Single substitutions in a 71-residue minibinder against a Streptomyces peptidase inhibitor

Target, a peptidase inhibitor from a Streptomyces species (possibly one domain of the full protein): MTFAVGGVMTTGTAASASTAGQADHGCESGWVCIYQGWEEWAASTPEHKYYRYGTYKFYNEFDIHMAFNNQTGGAKAYLCRNSNGTNCDKLLVADGVYSVNLTPYNSIKLTP
Binder, the starting design: MEEIRYRVKFFDPPVPDRKEELEKIFRGVEVEKVSDKEFILIRRDPYHDLETILYVVYSNLGSEFSLQQLN

The target's site combines two helix tryptophans, W38 and W41, with strand residues I64, M66, K90 to L92 and D95 to N101, plus H25, V93 and A94 in loops. It is largely nonpolar, with a few charged and polar groups around it.

The starting binder met this site with two segments. From helix 2, L54 packed against target W38, W41, M66 and V97, while Y55 and Y58 also lay on W38 and Y58 reached M66. E51, in the same helix, hydrogen-bonded to H25 and W41. The second segment was a loop and strand 4, residues 63 to 68, running beside target residues 95 to 101. There, the backbones of F65 and L67 bonded to those of S99 and V97. F11, in a separate loop, packed on Y98.

The structures and the binding outcomes below were all computed, not measured, so real experiments could disagree with them. Each variant carried one substitution and was compared with the current lead, meaning the best design up to that point.

1. The first variant carried F11W, in the loop facing target Y98. It was expected to be a much weaker binder than the starting design, which stayed the lead. F11 had packed on Y98 alone; W11 spread over K90, Y98 and V100, and E51 gained packing on W41. Meanwhile, the backbone hydrogen bond from binder S63 to target S99 disappeared. Perhaps the bulkier tryptophan disturbed the neighboring loop, since more contact at position 11 did not improve the prediction.

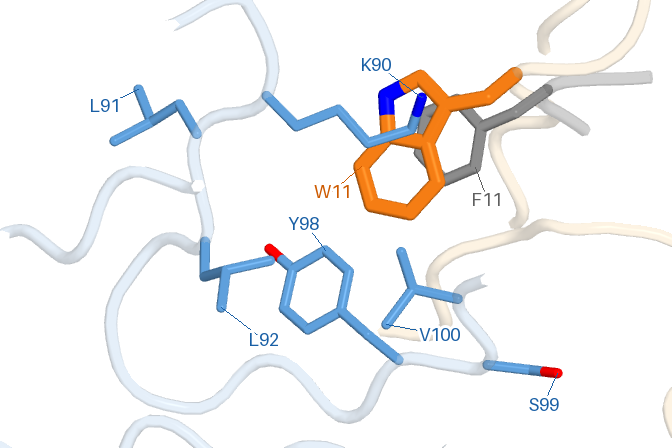
Close-up of F11W, with the old side chain in gray, the new one in orange and target residues K90, L91, L92, Y98, S99 and V100 in blue. Here and below, any dashes link polar atoms that lie close in one sampled model; some don't hold up in repeat predictions, and the text doesn't count them.

2. Next came Q68R, near the end of strand 4. This variant was predicted to be a weaker binder, and the lead did not change. Q68 had only loose contact with target V93, A94, D95 and G96. R68 was no better settled: it touched A94, D95 and G96 lightly and lost V93. Although D95 is acidic, the model showed no salt bridge to it, so the added positive charge probably went without a partner.

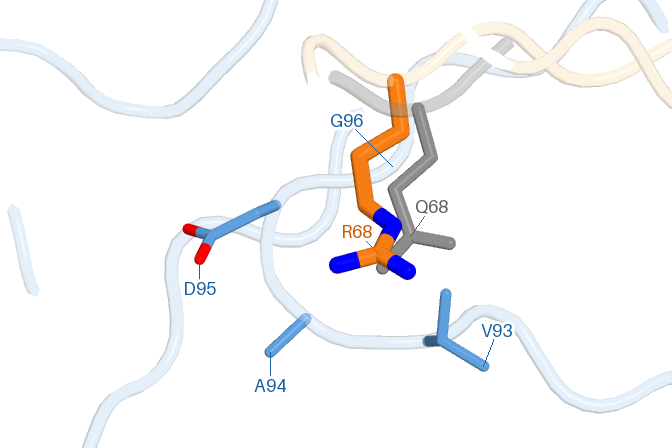
Close-up of Q68R beside target residues V93, A94, D95 and G96.

3. Q68I changed the same position, again starting from the original design. The model expected a stronger binder, so Q68I was carried forward in the new lead. Where glutamine had made only light contact, I68 packed on target D95 and G96. A plausible reason is that a nonpolar side chain suits this spot better than a polar or charged one, which would fit glutamine, arginine and isoleucine alike.

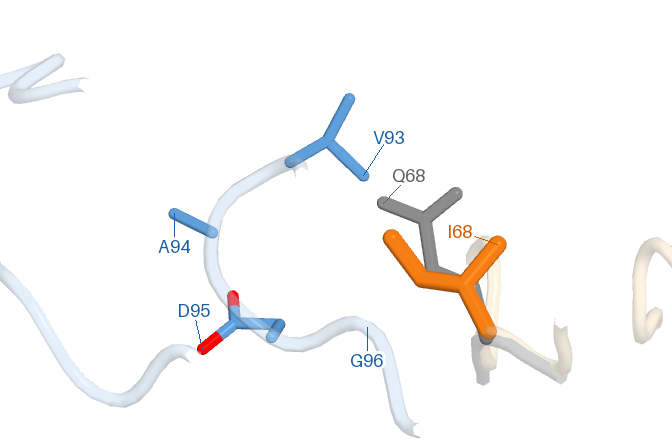
Close-up of Q68I beside target residues V93, A94, D95 and G96.

4. In helix 2, E51D shortened an acidic side chain while keeping its charge. Predicted binding was about the same, and the lead stayed in place. E51 had hydrogen-bonded to target H25 and packed on W41. D51 kept the bond to H25 but lost the packing on W41. That packing apparently counted for little here, at least when the acid remained.

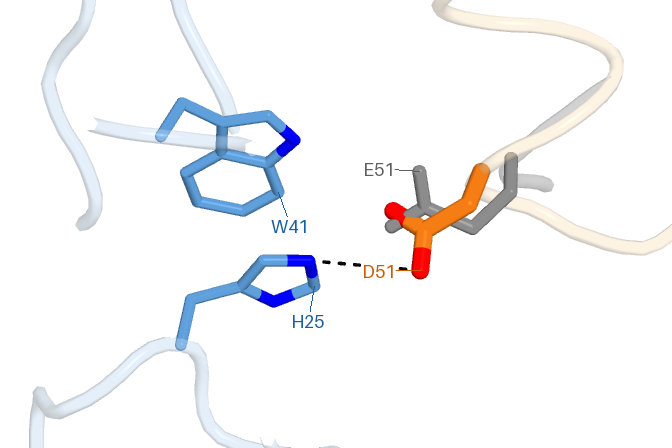
Close-up of E51D beside target residues H25 and W41.

5. L54K replaced a leucine in the middle of the helix 2 contact surface with lysine. It was expected to be a much weaker binder and was not kept. L54 had packed on four target residues: W38, W41, M66 and V97. With K54, the model could not settle on a reliable placement of the binder, so there were no new contacts to interpret. The likely problem was a positive charge set against a mostly nonpolar surface.

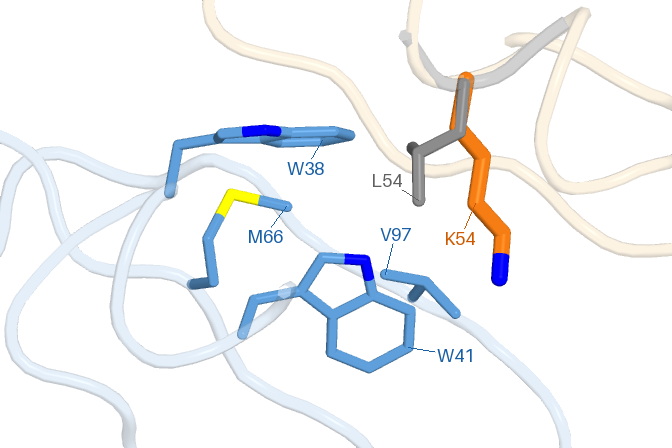
Close-up of L54K, with the variant laid onto the earlier design's pose, beside target residues W38, W41, M66 and V97.

6. S66G, in strand 4, removed a small polar side chain. This variant was modelled as a stronger binder, and it became the current lead with both Q68I and S66G. S66 had packed on target Y98, whereas G66 made only slight contact with V97 and Y98. The gains came from elsewhere: F11 now also packed on K90 and V100, and E64 formed a salt bridge with K90. Those new contacts may account for the improvement, though the contacts alone cannot prove it.

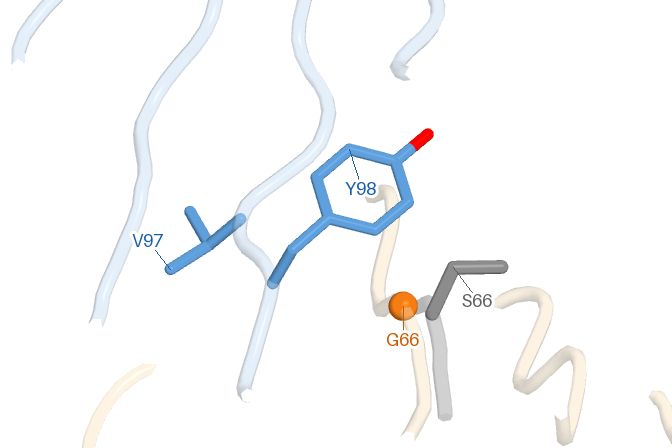
Close-up of S66G beside target residues V97 and Y98.

7. E51D was tried again, now on the updated lead. Once more, the prediction was essentially unchanged, and the substitution was not adopted. In this lead, E51 hydrogen-bonded to both H25 and W41 and packed on W41. D51 kept both hydrogen bonds and lost only the packing. The repeat agreed with the earlier result: either acid seemed to serve at this position.

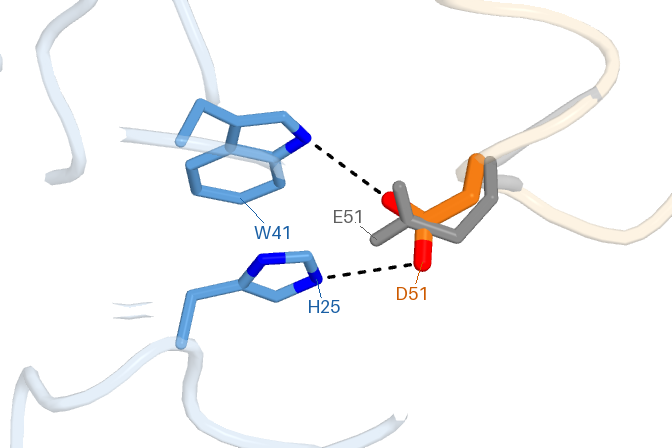
Close-up of E51D, made on the updated lead, beside target residues H25 and W41.

8. E64K reversed the charge in the loop just before strand 4. The result was a much weaker predicted binder, so the lead kept its glutamate. E64 had formed a salt bridge with target K90, packed on V100 and N101, and used its side chain to hydrogen-bond to the backbone of N101. K64 lost all of these and packed on I64 instead, while L54 lost its contact with M66. Placing a lysine where a partner for K90 had been probably replaced attraction with repulsion.

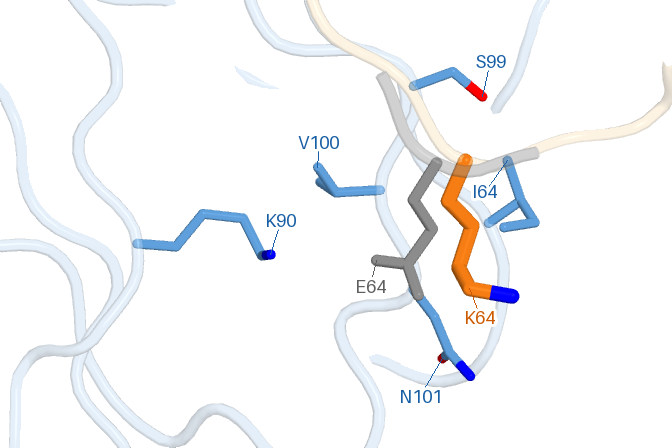
Close-up of E64K beside target residues I64, K90, S99, V100 and N101.

9. Y55L swapped an aromatic residue in helix 2 for a smaller aliphatic one. Expected binding held level, and the lead was left as it was. Y55 had packed on target W38, and L55 did the same. Since the contact survived, a nonpolar surface against the tryptophan may be enough here, without any need for the ring or the hydroxyl.

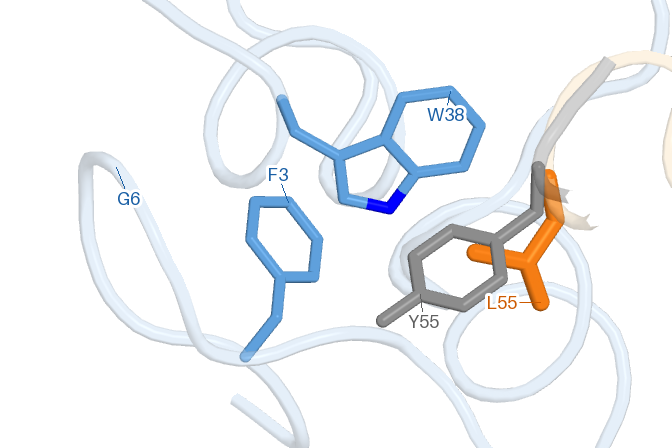
Close-up of Y55L beside target residues F3, G6 and W38.

10. E51F put a large aromatic group where the acid had been. The model saw no real difference in binding, and the lead remained. The hydrogen bonds from E51 to H25 and W41 were lost, along with its packing on W41. In exchange, F51 packed on H25, W38 and A42. One set of contacts seems to have offset the other, with nonpolar packing making up for lost polar bonds.

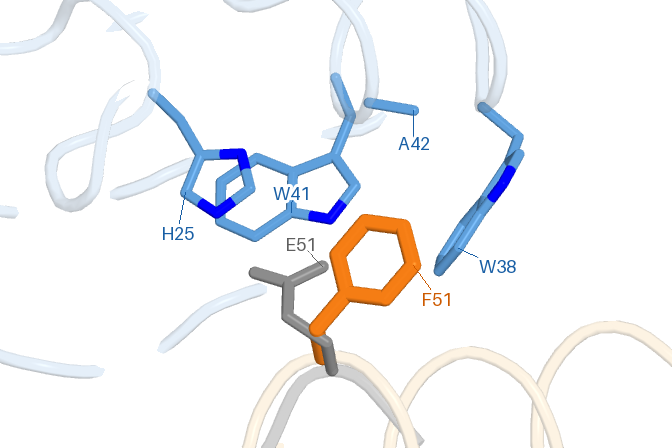
Close-up of E51F beside target residues H25, W38, W41 and A42.

11. Y58V trimmed another helix 2 tyrosine down to a small branched side chain. This was predicted to bind about as well as the lead, which was retained. Y58 had packed on target W38 and M66; V58 kept W38 but not M66, and L54 lost its own contact with M66 too. The contacts do not explain why losing both left the prediction level, unless M66 contributes little.

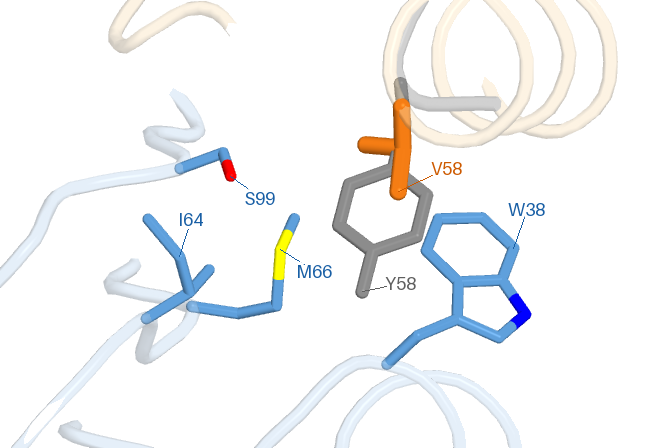
Close-up of Y58V beside target residues W38, I64, M66 and S99.

12. L67K introduced a positive charge into strand 4. It was expected to be a far weaker binder, and the lead stood. The only contact listed for L67 was a hydrogen bond between its backbone and that of target V97. With K67, the model again found no dependable docked arrangement. A backbone bond does not by itself show why the side chain mattered so much, so the cause stays open.

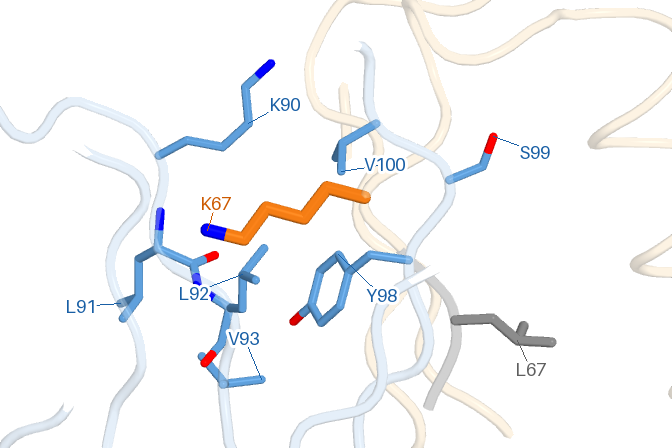
Close-up of L67K, with the variant laid onto the earlier design's pose, beside target residues K90, L91, L92, V93, Y98, S99 and V100.

13. E51R reversed the charge at the helix 2 position already tried with aspartate and phenylalanine. Predicted binding was again about equal, and nothing was carried forward. R51 gave up the hydrogen bonds to H25 and W41 but packed on W38 and W41. Arginine's long side chain can lie against aromatic rings, which may have compensated for the lost bonds.

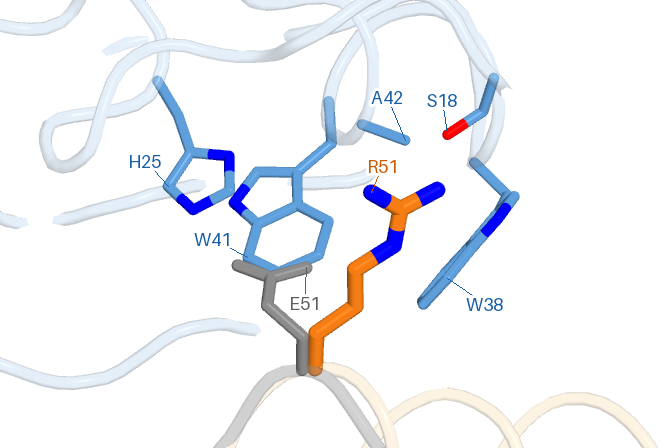
Close-up of E51R beside target residues S18, H25, W38, W41 and A42.

14. E64N kept a polar group at position 64 but removed its charge. This variant was modelled as a weaker binder, and the lead kept E64. The salt bridge to target K90 and the side-chain hydrogen bond to the backbone of N101 both vanished, leaving N64 in light contact with S99, V100 and N101. Polarity alone apparently could not replace glutamate's negative charge and longer reach.

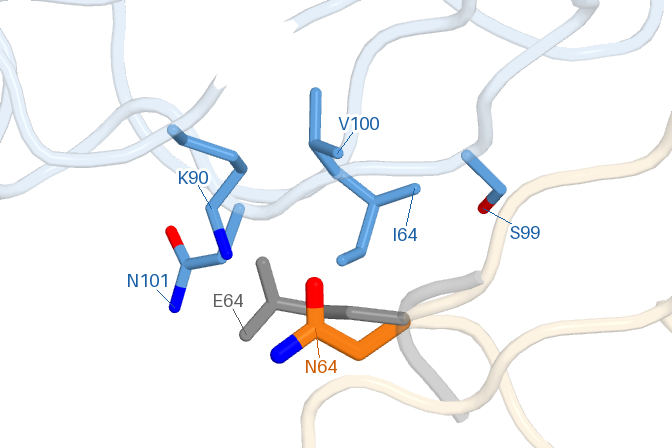
Close-up of E64N beside target residues I64, K90, S99, V100 and N101.

15. L67F tested a larger nonpolar side chain in strand 4. It, too, was expected to be a weaker binder, and L67 stayed in the lead. The backbone hydrogen bond to V97 was present both before and after, so the listed contacts do not account for the loss. Poor accommodation of the bulkier ring is possible, but nothing in the contacts confirms it.

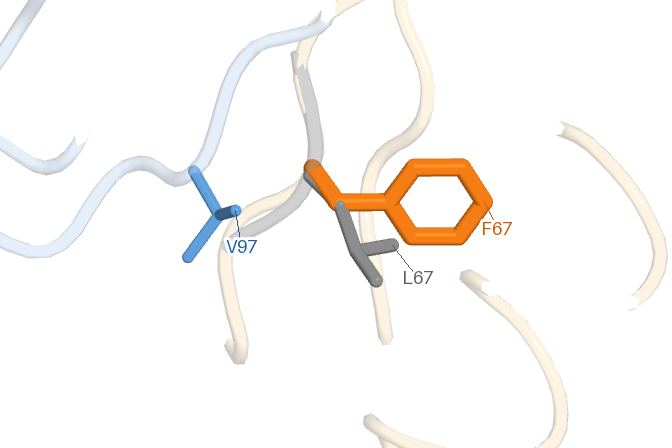
Close-up of L67F beside target residue V97.

16. L50F enlarged a nonpolar side chain in helix 2. The prediction was for a stronger binder, so L50F joined Q68I and S66G in the lead. L50 had only brushed against target V97, while F50 packed on it. The larger aromatic side chain probably covered more of this nonpolar neighbor.

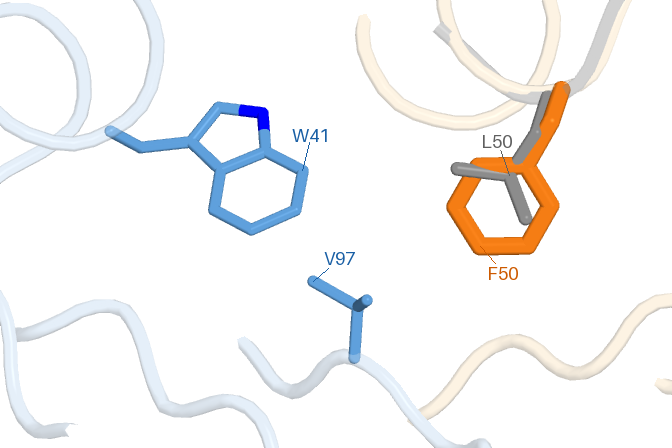
Close-up of L50F beside target residues W41 and V97.

The best design overall therefore carried Q68I, S66G and L50F, and was expected to be a much stronger binder than the starting design: MEEIRYRVKFFDPPVPDRKEELEKIFRGVEVEKVSDKEFILIRRDPYHDFETILYVVYSNLGSEFGLIQLN

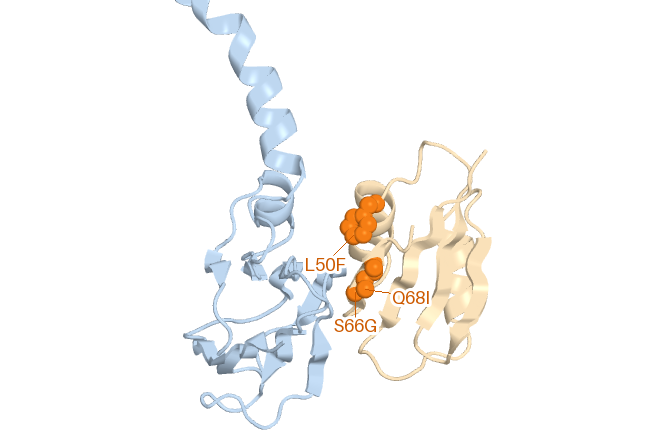
The whole final complex, with the target in pale blue, the binder in pale orange and the side chains that differ from the start shown as orange spheres.

What does this target want from a binder? The predictions favor a nonpolar helix face against W38, W41, M66 and V97. Leucine at 54 looks central, and lysine there should be avoided. At 50, phenylalanine was favored over leucine. Positions 55 and 58 were more forgiving, since leucine and valine, respectively, held the contact with W38. Position 51 was the most tolerant: aspartate, phenylalanine and arginine were all predicted to do about as well as glutamate, so its hydrogen bonds do not appear essential.

Along the strand and the loop before it, the predictions favor glutamate at 64, where it can pair with K90 and reach the backbone of N101; asparagine was worse and lysine much worse. Glycine was preferred to serine at 66, perhaps through its effect on neighboring contacts. Leucine is the safest choice at 67, although the reason is unclear. At 68, isoleucine was favored over glutamine, and arginine is best avoided. Phenylalanine at 11 was strongly favored over tryptophan, but that comparison was made only in the starting design.

The broader lesson from these predictions is to match nonpolar side chains to the nonpolar surface, give K90 an acidic partner, and not assume that a bigger side chain or a longer list of contacts will improve the predicted result.